# Changing side chains on a minibinder against ribosomal RNA small subunit methyltransferase G

The target is ribosomal RNA small subunit methyltransferase G from Eubacteriales.

Target sequence: METEFKEKLQILLAGAEIEMTRQMLQQSVRYYTLLVEENKKYNLTSITKPEEAAEKHFLDSLLLLPDLDEYKKPQVIDVGSGAGFPGLPLKIIRPELQMTLMDSAGKKTLFIDKIISELGLQGARTVHARAEEHALEYREYYDLALSRAVAEMRVLMELTIPLIKVGGKVIISKGPGVQEEIKTATNALQMLGGEVERVREFTLPVSGDKRAVVRIAKTHTTPPKYPRRPGMPGKRPL

Starting binder sequence: MTKEEKREFLMEKFQQFMKLFKEVAPKLDPEKLKKLEQLKESFLGMIEESLDDEDFDEEDYERTFNKIVRVARKLKEQ

All structures and outcomes here come from computational prediction, with no affinity ever measured.

1. What M46F does to predicted binding is strengthen it. In the binder's second helix, M46 packs only against the target's R229, whereas F46 also reaches L136 and R228. The broad, rigid ring probably fills this space better, meeting both a leucine and the nonpolar stems of the arginines. Elsewhere, the binder's D60 gains a salt bridge to the target's R130, although binder R63 also comes near that like charge. This candidate becomes the parent sequence.

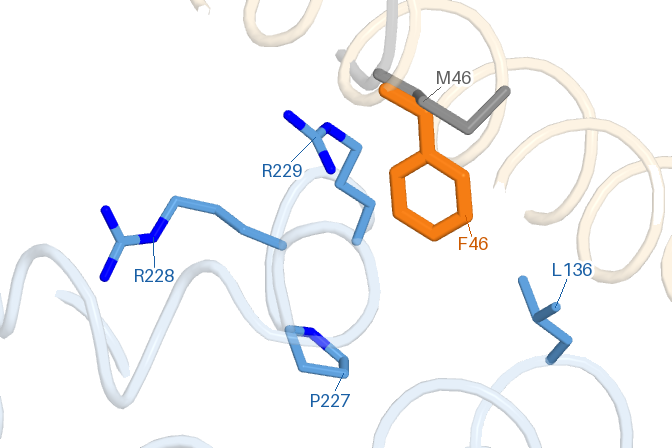
M46F is shown beside target residues L136, P227, R228 and R229, with the old side chain in gray, the new one in orange and the target's residues in blue. The close-ups each come from a single predicted structure, whose polar contacts are dashed; some don't hold up in repeat predictions, and the text doesn't count them.

2. Predicted affinity for the R7A/L44E/E49Q variant goes up. Binder positions 7, in the first helix, and 44, in the second, have no lasting contact with the target before or after. Q49, also in the second helix, packs against the target's R228 and hydrogen bonds to the R229 backbone just as E49 does, so these contacts need no negative charge. The binder's F46 now touches target P230 as well. The contacts do little to explain the gain, and no single change can be credited. All three join M46F in the parent sequence.

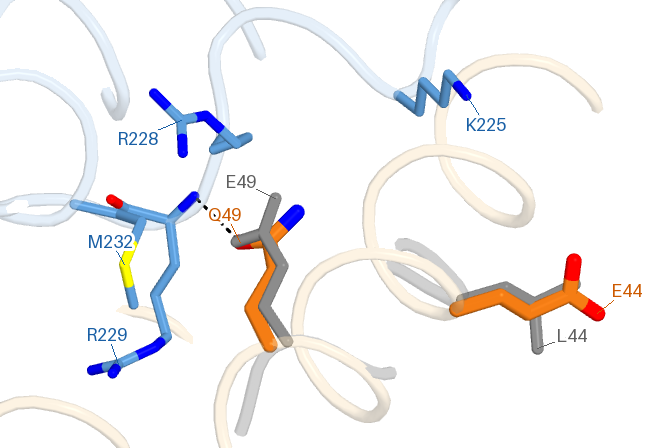
E49Q and L44E are shown with target residues K225, R228, R229 and M232.

3. Candidate Q49M/D53E/K67R receives its predicted verdict: a large loss. M49 still lies against the target's R228, but lacks the amide that hydrogen bonds to the R229 backbone. In the binder loop after the second helix, E53 keeps the salt bridge to target R229 and loses the one to K235. In the third helix, R67 rests on target L136 instead of pairing with E137. Binder D60 gains a salt bridge to R229, while F46 and T64 leave target P230. Any of these lost contacts may contribute, and the parent sequence stays.

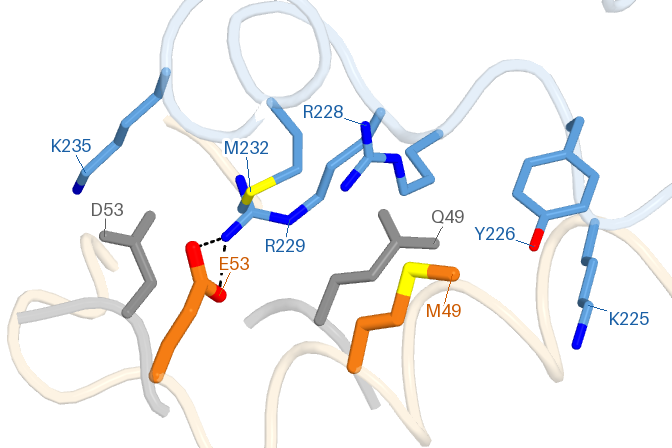
Q49M and D53E are shown with target residues K225, Y226, R228, R229, M232 and K235.

4. In simulations of the complex, the Q38Y variant is predicted to bind less favorably than the parent sequence. Q38, in the binder's second helix, rests on the target's P224. Tyrosine keeps that contact and extends to target R139, but the binder's S42 loses its hydrogen bond to the same arginine. The ring appears to replace a useful polar interaction with less valuable packing. Q38 is retained.

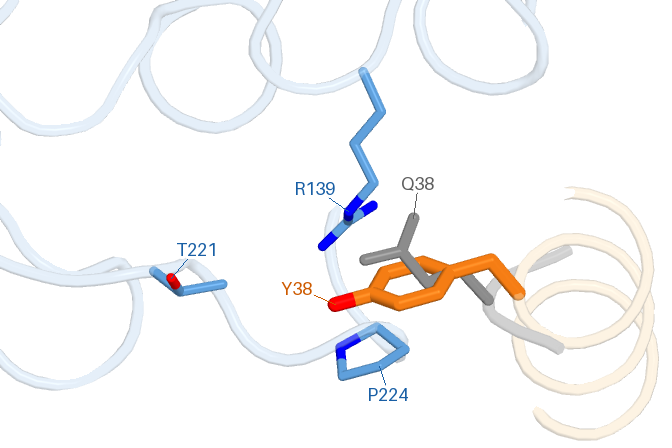
Q38Y is shown with target residues R139, T221 and P224.

5. Compared with the parent sequence, the binder carrying E41I shows a large loss of predicted affinity. Both side chains at this second-helix position touch the target's P224, but with isoleucine the binder shifts. Its Q38 leaves P224, and S42 loses its hydrogen bonds to target R139 and the P224 backbone. New contacts, from binder E48 to target K225 and from Q49 to the K225 and P227 backbones, do not seem to compensate. The change is dropped.

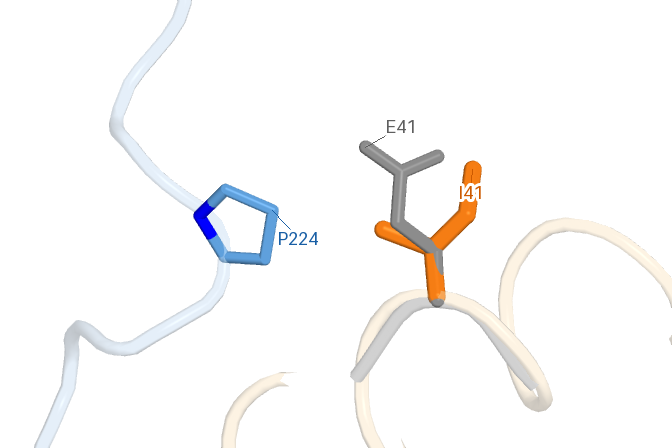
E41I is shown near target P224, with the old binder laid onto the new pose.

6. Swapping in E77T is predicted to leave binding about as strong as before. Position 77 lies at the end of the binder's third helix, and neither residue there makes sustained contact with the target. That probably explains why removing the charge matters so little. The parent sequence keeps E77.

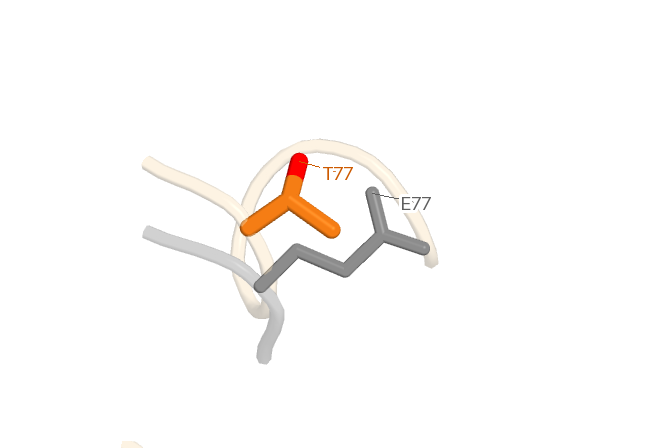
E77T is shown with no target residue close enough to be drawn.

7. What T64W does to modelled binding is weaken it. T64, in the binder's third helix, touches the target's P230, and tryptophan adds E133, L136 and R229. Binder K67 gains a salt bridge to E133, and Q49 a hydrogen bond to the target's K225 backbone. However, binder L39 leaves L136, F46 leaves P230, and S42 loses its bond to target R139. The bulky ring seems to win its contacts at the expense of established ones, and it is not carried forward.

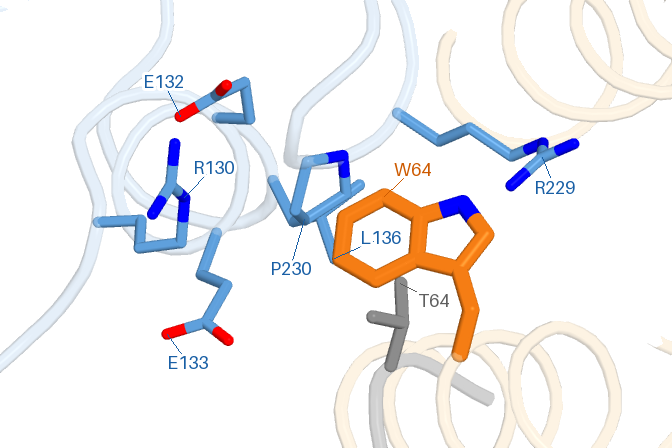
T64W is shown with target residues R130, E132, E133, L136, R229 and P230.

8. Predicted affinity for the S50W variant goes down. Near the end of the binder's second helix, the small hydroxyl of S50 hydrogen bonds to the target's R229, while tryptophan finds no stable partner. Binder Y61 and T64 also lose their packing against R229 and P230, respectively. Binder R63 gains a salt bridge to target E133 and K67 touches L136, but the losses around R229 probably outweigh these. S50 stays.

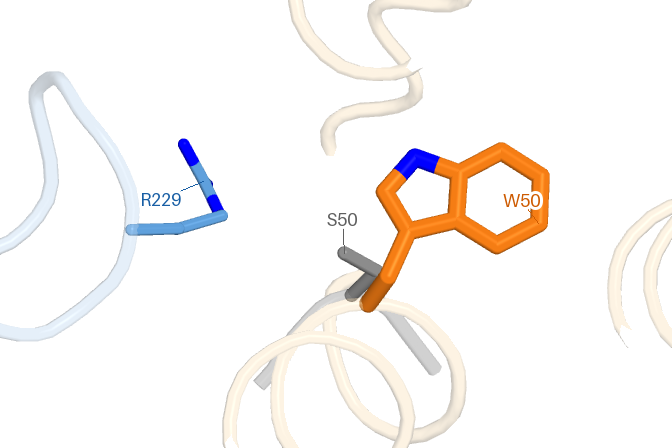
S50W is shown with target residue R229.

9. For D53N, the computed verdict is a large loss. The binder's loop aspartate forms salt bridges with the target's R229 and K235, whereas asparagine, similar in shape but neutral, merely rests against R229. Binder Q49 gains packing on R229 and R63 pairs with target E133, but F46 and T64 leave P230 and Y61 leaves R229. This nearly pure test of charge suggests that the basic patch needs a carboxylate here. The parent sequence keeps D53.

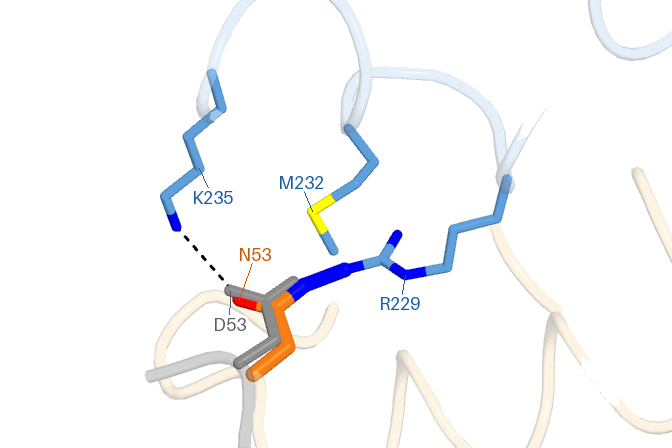
D53N is shown with target residues R229, M232 and K235.

10. In simulations, the D52E/K67I/K76L variant is expected to bind about as favorably as the parent sequence. Binder positions 52, in the loop, and 76, in the third helix, stay clear of the target. I67 trades the lysine's salt bridge with target E137 for packing against E133 and L136. Binder R63 pairs with E133, while Y61 and T64 lose touch with target R229 and P230. Gains and losses may cancel, though the individual effects cannot be separated here. None of the changes is adopted.

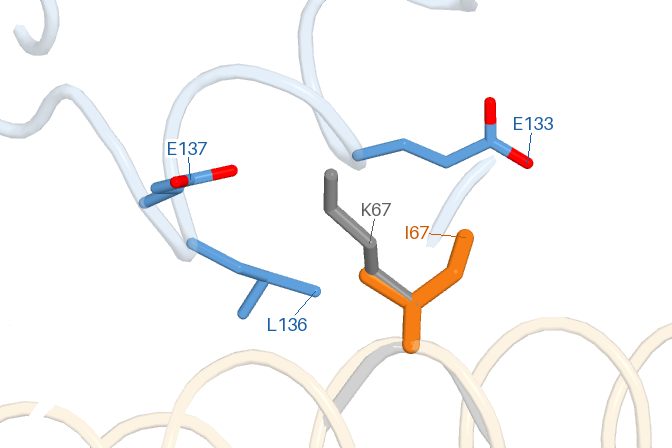
K67I is shown with target residues E133, L136 and E137.

11. Relative to the parent sequence, the binder carrying E41Y shows a large drop in predicted affinity. Tyrosine still touches the target's P224, and binder K67 gains contact with target E133, but S42 again loses its hydrogen bonds to R139 and the P224 backbone. Since a branched side chain and an aromatic one share this effect, the flexible, charged glutamate may help keep its neighbor in position. E41 remains.

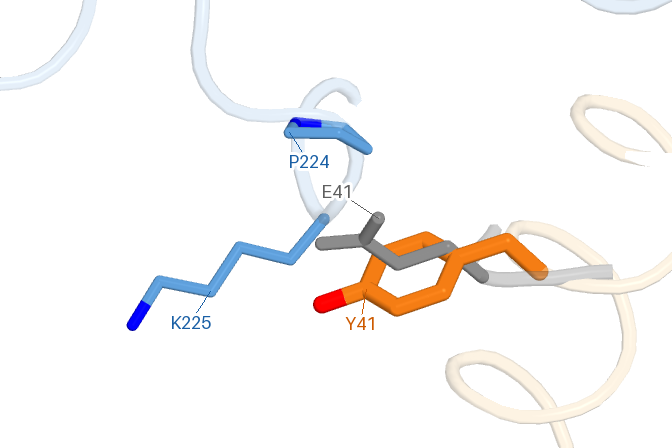
E41Y is shown with target residues P224 and K225.

12. Swapping in S42A/F46I/K67H leaves a much weaker predicted binder. Without a hydroxyl, A42 loses the serine's hydrogen bonds and only grazes target L136, P224 and K225. I46 just brushes R229, covering far less than the phenylalanine ring. H67 gives up the E137 salt bridge for packing on E133 and L136 and a hydrogen bond to the E133 backbone. Binder Y61 gains a hydrogen bond to R229, but S50 loses its own, and the D60–R130 and T64–P230 contacts disappear. The blame cannot be divided among the changes, and all are discarded.

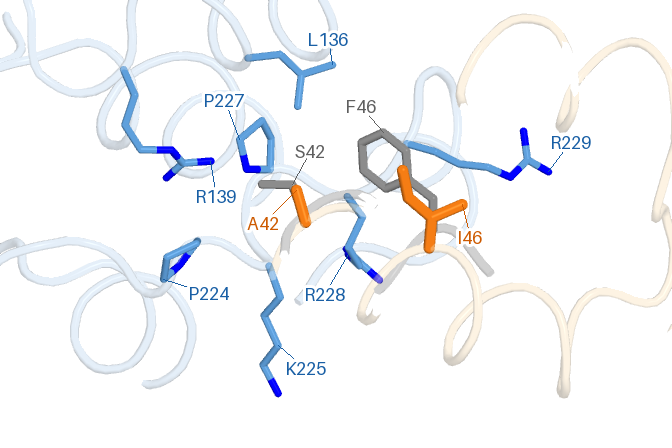
F46I and S42A are shown with target residues L136, R139, P224, K225, P227, R228 and R229.

13. What L39F/E41W/D55Q does to predicted binding is weaken it sharply. In the parent sequence, second-helix L39 and E41 pack against the target's L136 and P224, respectively, and loop residue D55 pairs with K235. The model cannot place this candidate reliably, so its contacts are unknown. Added bulk and lost negative charge are plausible causes, but remain guesses. The parent sequence is unchanged.

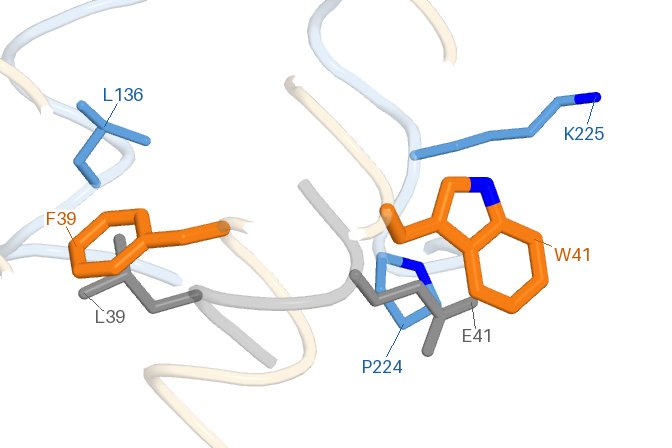
E41W and L39F are shown with target residues L136, P224 and K225.

14. Predicted affinity for the I68V variant stays about the same. In the binder's third helix, valine packs against the target's L136 as isoleucine does. Binder K67 also reaches L136, while F46 loses contact with target P230. Either branched, nonpolar side chain appears adequate, and I68 is kept.

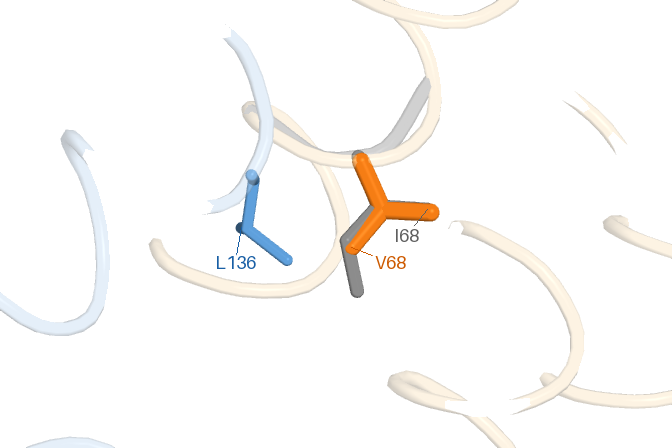
I68V is shown with target residue L136.

15. For K67I alone, the predicted verdict is a loss. Isoleucine again replaces the salt bridge to the target's E137 with packing on E133 and L136. Binder Q49 and D53 gain packing on target R229, but Y61 leaves it, T64 leaves P230, and D60 approaches the like charge of E133. In candidate 10, the same change came with D52E/K76L and a salt bridge between R63 and E133, which may have offset its cost, though the contacts do not settle this. K67 is retained.

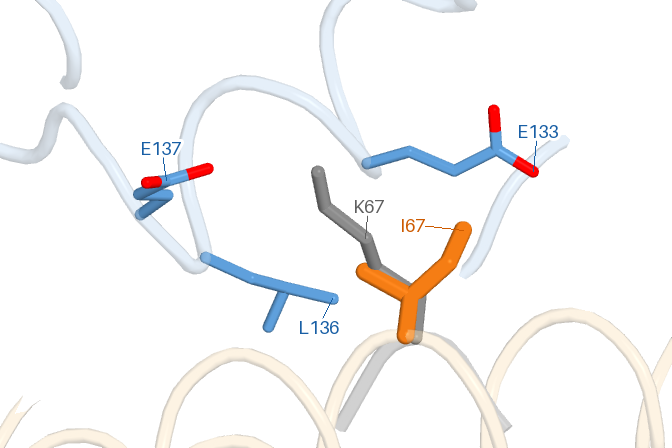
K67I is shown with target residues E133, L136 and E137.

The best design is candidate 2, which carries R7A/L44E/M46F/E49Q. It is predicted to bind far better than the starting binder, and its interface is modelled with confidence.

Final binder sequence: MTKEEKAEFLMEKFQQFMKLFKEVAPKLDPEKLKKLEQLKESFEGFIEQSLDDEDFDEEDYERTFNKIVRVARKLKEQ

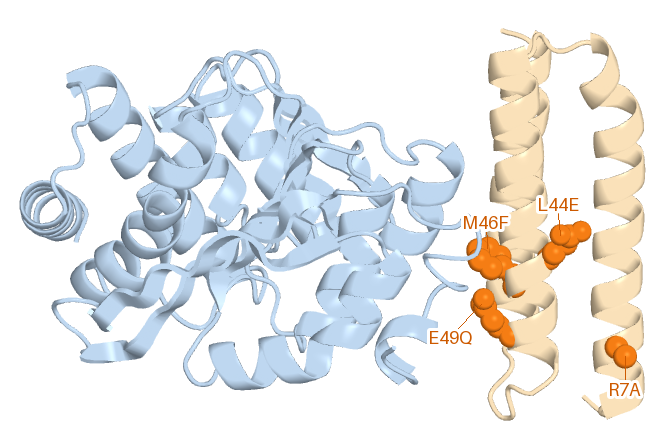
The whole final complex is shown with the target in pale blue, the binder in pale orange and the side chains that differ from the start as orange spheres.

The predictions favor a binder with phenylalanine at position 46, spanning the target's L136 and R228–P230, and with aliphatic residues at 39, 68 and 71 around L136. Small hydroxyl side chains suit binder positions 42 and 50, which hydrogen bond to the target's R139 and P224 backbone and to R229, respectively. Q49 adds a bond to the R229 backbone, and Q38 and E41 sit against P224.

They also favor matched charges. The clearest case is binder D53 facing target R229 and K235, while D55 pairs with K235, D60 with R130, and K67 and K74 with E137. The changes to avoid are neutralizing D53, making position 41 hydrophobic, placing large rings at 38, 50 or 64, and replacing K67 with isoleucine on its own. Touching more of this target is not predicted to help when it disrupts the polar contacts already in place.